# Designing a minibinder for a Verrucomicrobiota host attachment protein

The target is the host attachment protein of a Verrucomicrobiota bacterium.

Target sequence: MAHLLIVADRGNVKAYTVQKNPAHGRTAVLVDQLQFTEAHQRYQDQLTDQAGAFPKGDSAGQGNGIAERQTMETEKDARLFHRVGQAITEIVSRHQPLRWSVAIPAEINPHILQHVPSKLRESLRDNLKHDYVKTPASELLKRFGVE

Starting binder sequence: SLRFEFTVSVEELAGDRELLKRFVRRFLRYLERVVRSVRGRRARRRLARSLESFRRMYRALLRDVERGEADLDDYRFFYKKLKKRHRLFRRYAQ

Folding the sequences together gives this model.
């Protein structure tokens, strides 16, 4: 496998292999997919519904509610970024490509990739700061510059 | 001191499988010698990890070369990464 394309966001990881077809040139073919729960959205929804108060009367302490909620969001994001990074690591390790490229939204990109071992990052061709999870496979080659 | 000279182009490597294998064997011997000569556990571990990563890339390229499926972009990517490792290892070659 010469080239693996990975697209990810908070909820999804998809992996495509670049295949060569003598009649049609290159195509992107889906070979792996993982979907995560929307735990971040539920966490945000939960905090929004209970702004100004702790849910269910947990008496662990009033404290600074804003700071405590921000800490919970940060910890939830850190766990999610670790899981996405692990998924990328497992997919790249399983497929053993010569090279791979990744697209991840700019705000979370470095936070996810820090969990990918350096020896796998050494075969990374492109690190694009975009959410291409919903991009059709027929458009991915152009977006990654591999047509 | 330990030195490695680039005597072939990527286009030459792409055109001759046996030349590729001879060139990479020579380059691997160079990297291995640098690893053995380095003092300090942290530096040696860093270079050993980089060497293992390079071996993985070579195995991936060779798999496609032996199937007749490697193209010039594959060779260009590999050669670029080989040169990057040379620059790293040269800093430790005395």
């Amino acid at each position: 496998m010469a080239h693996l394309l990975i697209v990810a966001d908070r909820g999804n990881v998809k992996a495509y292999t670049v295949q060569k077809n003598p009649a049609h040139g290159r195509t992107a073919v889906l070979v792996d997919q993982l979907q995560f729960t929307e735990a971040h959205q539920r966490y945000q929804d939960q905090l929004t519904d209970q702004a100004g108060a702790f849910p269910k009367g947990d008496s662990a302490g009033q404290g600074n509610g804003i700071a405590e909620r921000q800490t919970m969001e940060t910890e939830k994001d850190a766990r999610l970024f670790h899981r996405v990074g692990q998924a990328i690591t497992e997919i790249v390790s399983r497929h053993q490509p010569l090279r791979w490229s990744v697209a991840i939204p700019a705000e979370i990109n470095p936070h996810i990739l820090q969990h990918v071992p350096s020896k796998l990052r050494e075969s990374l061709r492109d690190n694009l700061k975009h959410d291409y999870v919903k991009t059709p496979a027929s458009e991915l080659l152009k977006r990654f510059g591999v047509e | 001191s330990l030195r490695f000279e680039f005597t072939v182009s990527v286009e030459e490597l792409a055109g001759d499988r046996e030349l590729l294998k001879r060139f990479v064997r020579r380059f691997l011997r160079y990297l291995e010698r640098v690893v053995r000569s380095v003092r300090g556990r942290r530096a040696r571990r860093r270079l050993a990890r980089s060497l293992e990563s390079f071996r993985r890339m070579y195995r991936a390229l060779l798999r496609d070369v032996e199937r007749g499926e490697a193209d010039l972009d594959d060779y260009r990517f590999f050669y670029k990464k080989l040169k990057k490792r040379h620059r790293l290892f040269r800093r430790y070659a005395q």

All structures here are predicted, and every verdict on binding is computed from them rather than measured.

## 1. Leu61 to Val

Does swapping the binder's Leu61 to Val hurt binding relative to the baseline, the best design so far?

Prediction: Yes, badly. Leu61, in the binder's third helix, rests against the target's Leu98. With Val, the complex cannot be modelled reliably. The shorter, branched side chain may fail to fill this hydrophobic contact.

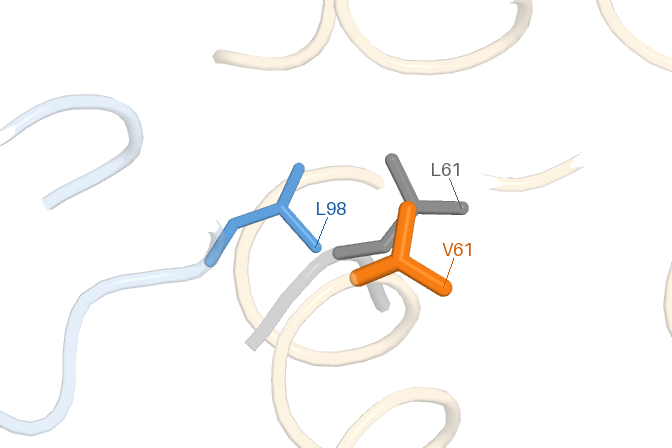
Leu61 to Val beside the target's Leu98, with the old side chain gray, the new one orange and target residues blue. These views use one predicted model apiece and draw its polar contacts as dashes; a bond that most other predictions lack is treated as absent in the text.

## 2. Ser50 to Asn

Does swapping the binder's Ser50 to Asn raise, lower or preserve binding?

Prediction: It lowers it. Both side chains only graze the target's Glu122 from the third helix, so the contacts do not explain the drop.

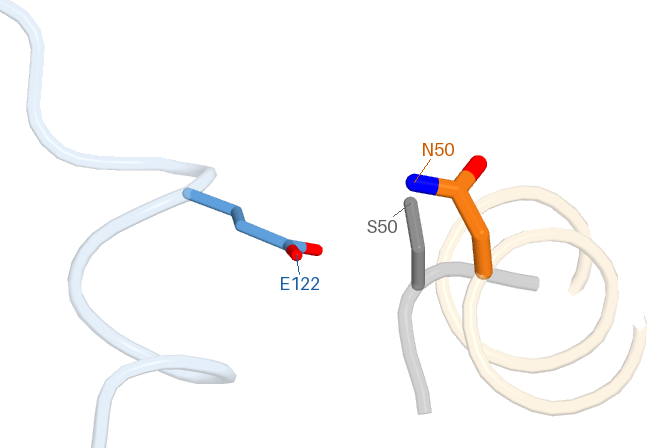
Ser50 to Asn, with the target's Glu122.

## 3. Glu69 to Gln

If the binder were built with Glu69 swapped to Gln, would it beat the baseline?

Prediction: Probably not; they would be even. Glu69, in a loop, hydrogen-bonds through its backbone to the target's Lys20, while Gln only brushes that residue. Neither the bond nor the charge appears essential.

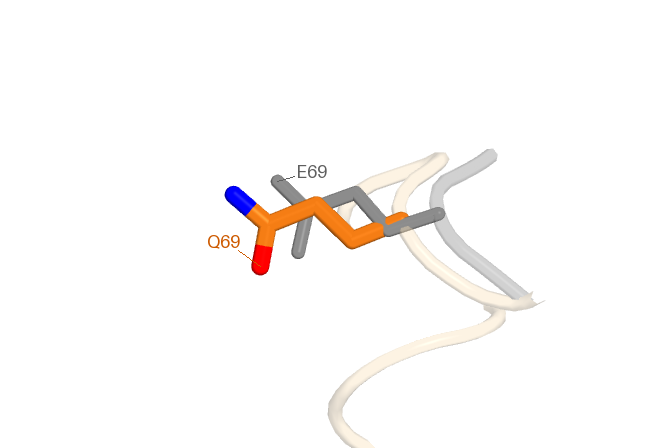
Glu69 to Gln, with no target residue near enough to draw.

## 4. Lys81 to Tyr

Does Lys81 to Tyr make the binder stronger or weaker than the baseline?

Prediction: Much weaker. From the fourth helix, Lys81 hydrogen-bonds to the backbone of the target's Glu122. Tyr also bonds to Glu122, but the binder's Ser53 stops doing so, and other contacts shift. A bulky, neutral ring may suit this acidic spot less well than a flexible, positive chain.

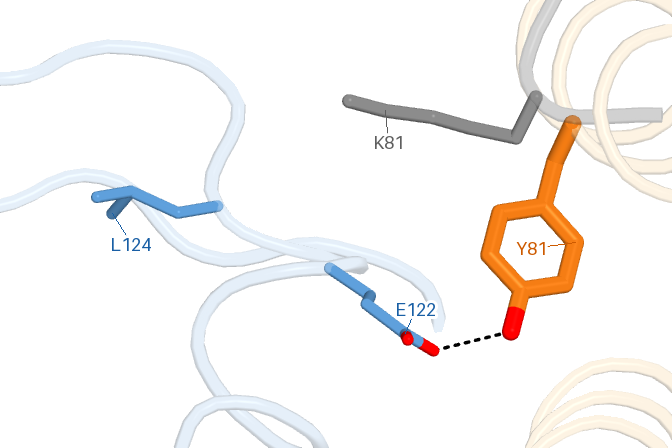
Lys81 to Tyr, with the target's Glu122 and Leu124.

## 5. Asp74 to His

Does swapping the binder's Asp74 to His hurt binding?

Prediction: Yes, severely. Asp74, in the fourth helix, forms salt bridges with the target's Lys20 and Arg99 and touches its Leu98. His keeps Leu98 and reaches the target's Ala2, but loses the bridges. The binder's Asp71 and Asp73 also lose their links to the target's Lys20 and Arg26, respectively. The new contacts seem a poor trade for charge pairing.

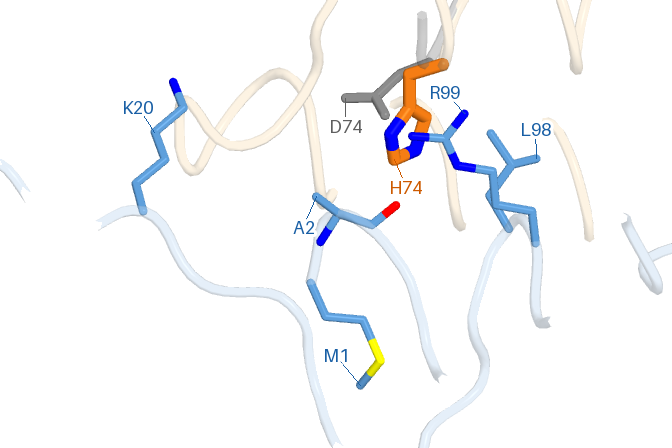
Asp74 to His, with target residues including Ala2, Lys20, Leu98 and Arg99.

## 6. Asp71 to Lys

Does swapping the binder's Asp71 to Lys raise, lower or preserve binding?

Prediction: It lowers it sharply. From its loop, Asp71 pairs with the target's Lys20 and Arg26. Lys instead sets a positive charge beside Lys20, and the binder's Asp73 and Asp74 lose salt bridges too. Repulsion probably unsettles the whole cluster.

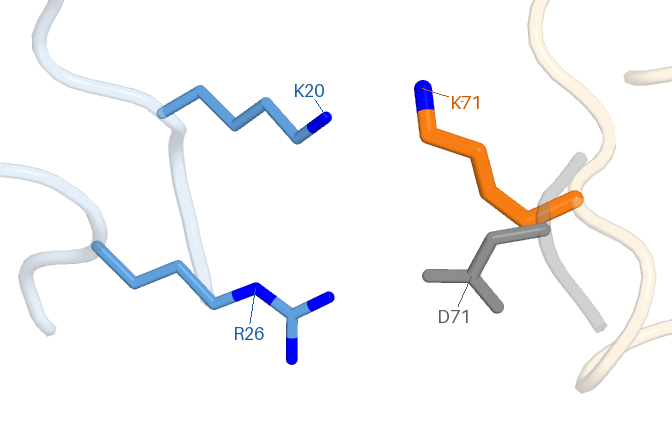
Asp71 to Lys, with the target's Lys20 and Arg26.

## 7. Asp74 to Glu

Would a binder with Asp74 swapped to Glu beat the baseline?

Prediction: Probably not; it would fall far short. Glu lies against the target's Ala2 and Leu98 and, despite keeping the charge, forms no salt bridge with its Lys20 or Arg99. The extra methylene apparently puts the carboxylate in the wrong place.

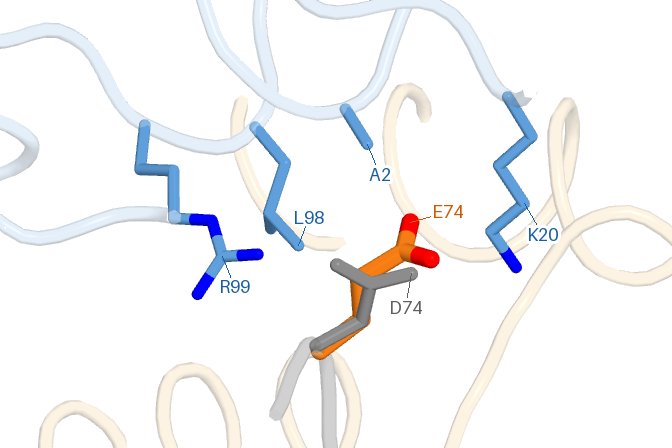
Asp74 to Glu, with the target's Ala2, Lys20, Leu98 and Arg99.

## 8. Asp71 to Glu

Is the binder stronger or weaker with Asp71 swapped to Glu?

Prediction: Neither; it is about on par. Glu keeps the bridges to the target's Lys20 and Arg26, although the binder's Asp74 lets go of Lys20. The loop may have room for a longer acid that helical position 74 lacks.

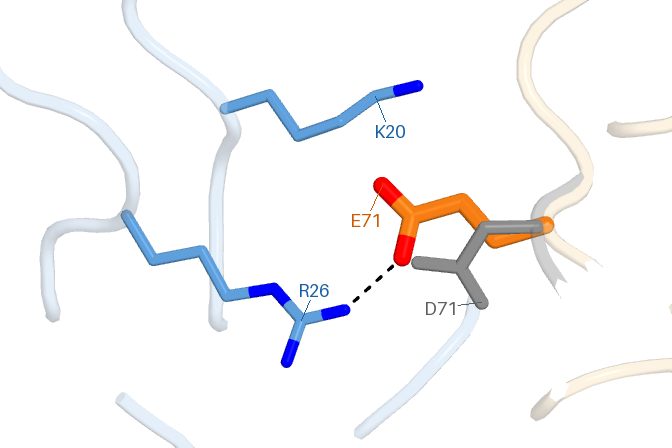
Asp71 to Glu, with the target's Lys20 and Arg26.

## 9. Arg49 to Asp

Does swapping the binder's Arg49 to Asp hurt binding?

Prediction: No, it helps. Arg49, in the third helix, has no lasting contact with the target, whereas Asp grazes the target's Lys119. The binder's Phe78 and Arg85 also settle against the target's Leu98 and Glu122, respectively. A negative charge plausibly suits the surroundings of Lys119 better. This design becomes the baseline.

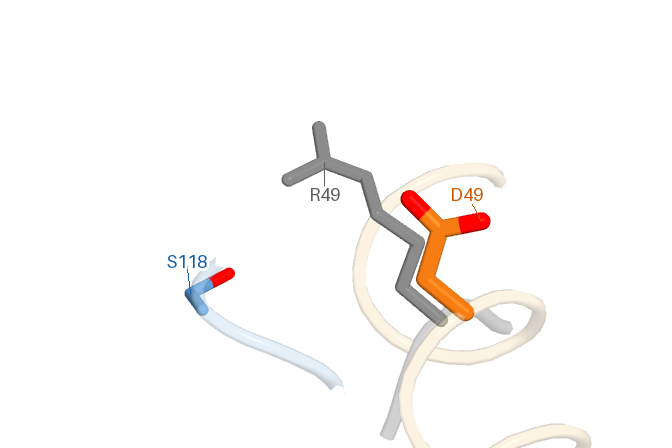
Arg49 to Asp, with the target's Ser118.

## 10. Ser53 to Gly

Does swapping the binder's Ser53 to Gly raise, lower or preserve binding?

Prediction: It raises it. Ser53, in the third helix, hydrogen-bonds to the target's Glu122 and the backbone of its Lys119. Gly only skims them, and the binder's Phe78 leaves the target's Leu98.

In exchange, the binder's Asp49 hydrogen-bonds to the target's Ser118, while the binder's Arg56 and Met57 meet the target's Leu120 and Glu122, respectively. Removing the side chain may let the helix sit more snugly. The new baseline carries both Asp49 and Gly53.

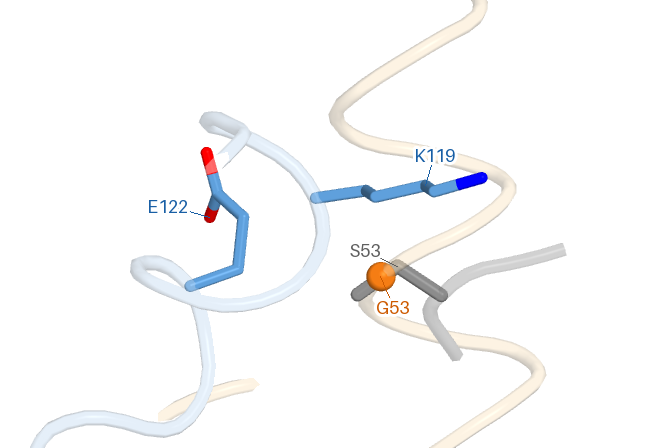
Ser53 to Gly, with the target's Lys119 and Glu122.

## 11. Glu52 to Tyr

Would swapping the binder's Glu52 to Tyr give a design that beats the baseline?

Prediction: Probably not; they would be level. Either side chain leans on the target's Lys119 from the third helix, though with Tyr the binder's Met57 leaves the target's Glu122. This contact does not seem to depend on charge.

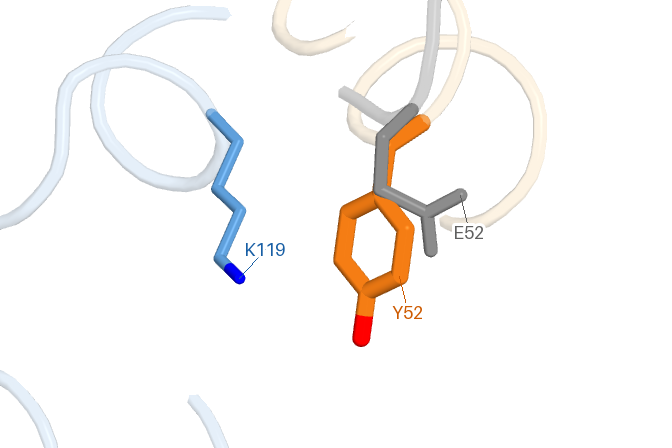
Glu52 to Tyr, with the target's Lys119.

## 12. Phe77 to Val

Does Phe77 to Val give a stronger or weaker binder?

Prediction: A far weaker one. From the fourth helix, Phe77 nestles among the target's Leu98, Arg99, Ser123 and Arg125. With Val, no dependable binding arrangement emerges. It is probably too small to cover the surface the ring spans.

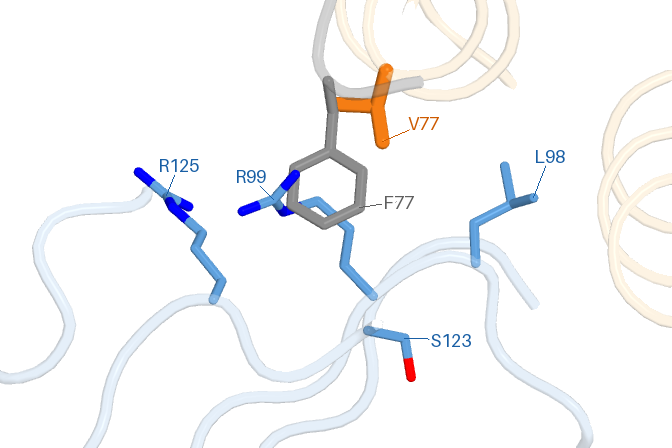
Phe77 to Val, with the target's Leu98, Arg99, Ser123 and Arg125.

## 13. Asp74 to Ser

Does swapping the binder's Asp74 to Ser hurt binding?

Prediction: Yes, greatly. In the current baseline, Asp74 touches the target's Leu98 and pairs with its Arg99. Ser makes only glancing contact with these and the target's Ala2. A small hydroxyl seems no substitute for the carboxylate.

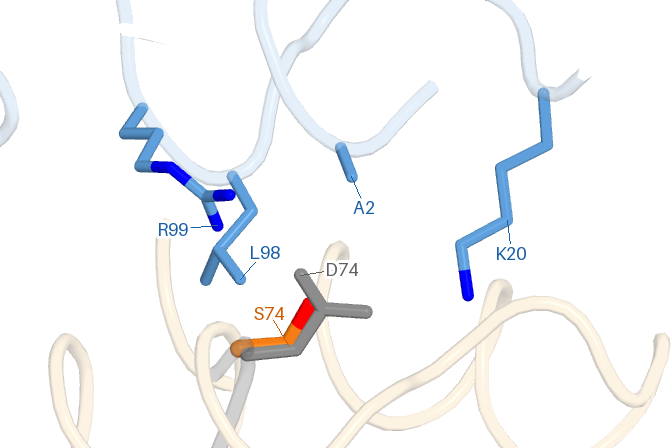
Asp74 to Ser, with the target's Ala2, Lys20, Leu98 and Arg99.

## 14. Asp74 to Ile

Does swapping the binder's Asp74 to Ile raise, lower or preserve binding?

Prediction: It lowers it steeply. The model cannot place this binder with any certainty. Ile might suit the target's hydrophobic Leu98, but it has no charge to offer the neighbouring Arg99.

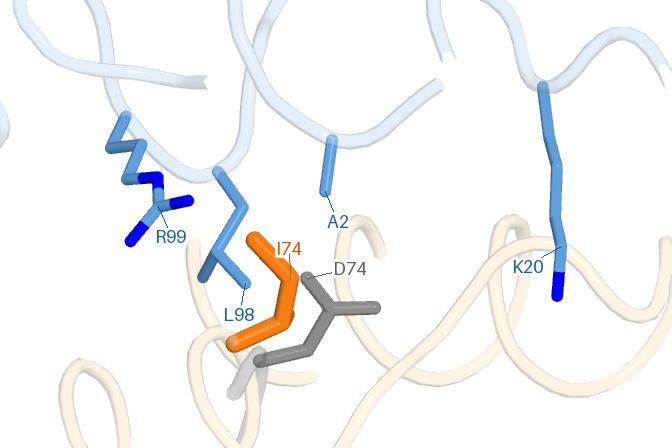
Asp74 to Ile, with the target's Ala2, Lys20, Leu98 and Arg99.

## 15. Asp74 to Val

Would a binder with Asp74 swapped to Val outdo the baseline?

Prediction: Probably not; it would trail far behind. Val keeps contact with the target's Leu98 but loses the bridge to its Arg99. The binder's Asp64 picks up the target's Met1 and Ala2, while the binder's Asp49 and Met57 release the target's Ser118 and Glu122. Like every replacement tried here, Val seems to lack a well-placed negative charge.

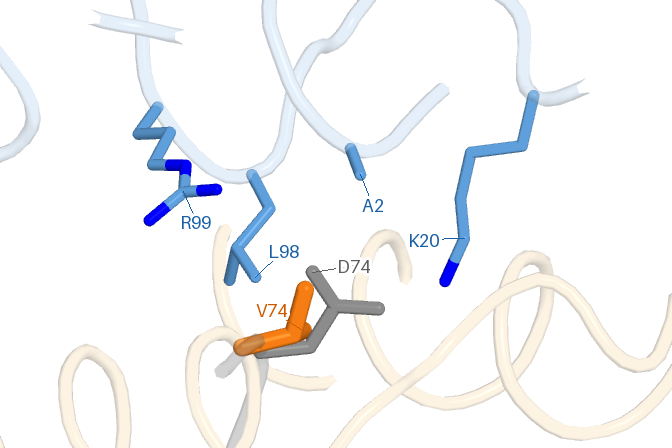
Asp74 to Val, with the target's Ala2, Lys20, Leu98 and Arg99.

## 16. Ala60 to Asp

Is the binder stronger or weaker with Ala60 swapped to Asp?

Prediction: Much weaker. Ala60, in the third helix, sits against the target's Leu98. With Asp, the modelled complex becomes unreliable. Pressing a larger, charged group onto a hydrophobic side chain is likely costly.

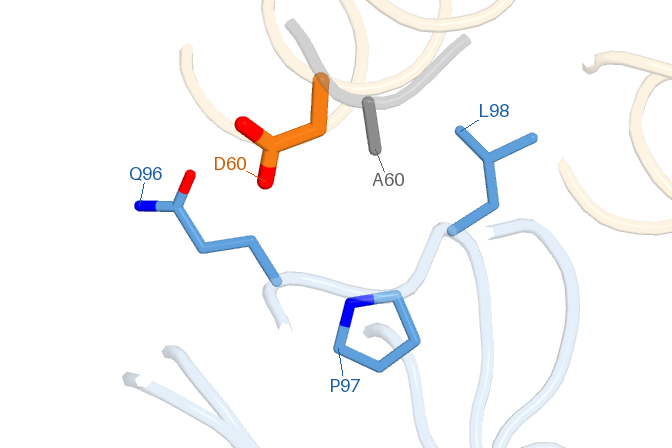
Ala60 to Asp, with the target's Gln96, Pro97 and Leu98.

## 17. Ala60 to Leu

Does swapping the binder's Ala60 to Leu hurt binding?

Prediction: Yes, heavily. Leu keeps the target's Leu98 and reaches its Gln96, but the binder's Asp49, Arg56 and Met57 lose the target's Ser118, Leu120 and Glu122, respectively. The bulk may lever the helix away. Together with the Asp result, this suggests the position must stay small.

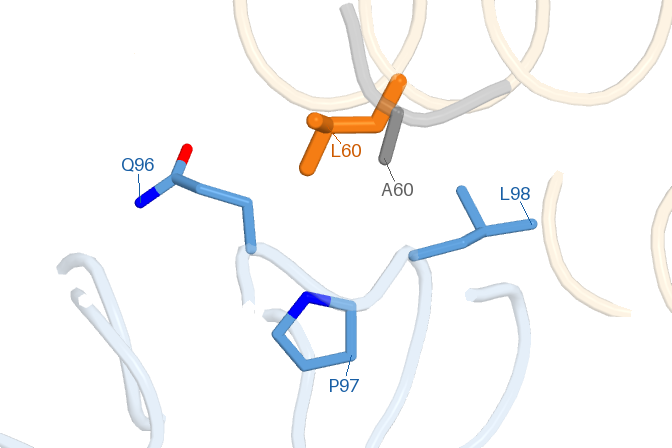
Ala60 to Leu, with the target's Gln96, Pro97 and Leu98.

## 18. Asp71 to Glu

With Asp49 and Gly53 now in the binder, does Asp71 to Glu raise, lower or preserve binding?

Prediction: It preserves it. In this baseline, Asp71 pairs only with the target's Lys20. Glu also reaches the target's Arg26, but the binder's Asp73 loses that partner, so the changes may cancel. Asp71 stays.

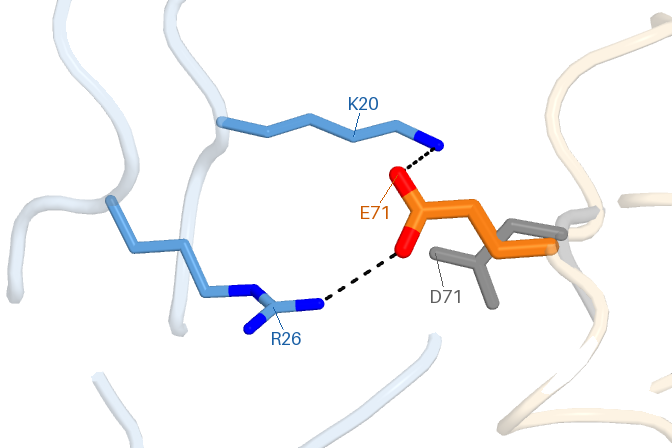
Asp71 to Glu, with the target's Lys20 and Arg26.

## The resulting binder

The best design overall is design 10, which combines Arg49 to Asp with Ser53 to Gly. It is predicted to bind far better than the starting binder, with a confidently modelled interface.

Final sequence: SLRFEFTVSVEELAGDRELLKRFVRRFLRYLERVVRSVRGRRARRRLADSLEGFRRMYRALLRDVERGEADLDDYRFFYKKLKKRHRLFRRYAQ

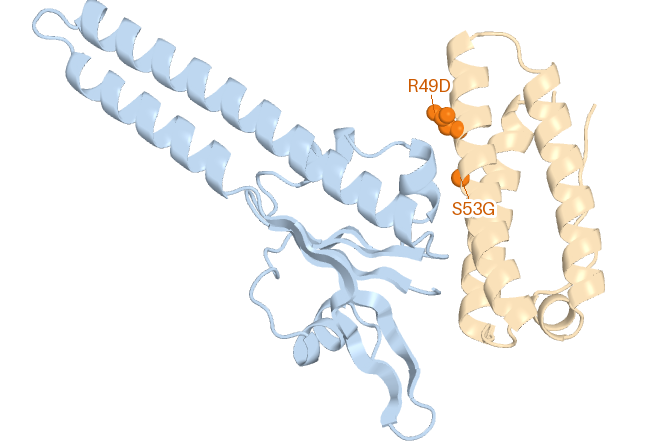
The whole final complex, with the target pale blue, the binder pale orange and side chains that differ from the start as orange spheres.

## What this target wants

The predictions favor a close hydrophobic fit around the target's Leu98: a small Ala at binder position 60, a full-length Leu at 61 and a broad aromatic ring at 77. They argue against bulk or charge at 60 and against shrinking 61 or 77 to Val.

Facing the target's Lys20, Arg26 and Arg99, they favor acids at binder positions 71, 73 and 74, though 73 is never varied. Position 71 accepts Asp or Glu but not Lys. Position 74 needs Asp specifically, since even Glu does much worse.

Along the target's stretch from Ser118 to Glu122, they favor Asp at binder position 49, Gly at 53, Ser over Asn at 50 and Lys over Tyr at 81. Binder positions 52 and 69 tolerate the swaps tried. Extra contacts at 60 or 74 bring no predicted benefit when they come at the cost of the close fit or the salt bridges.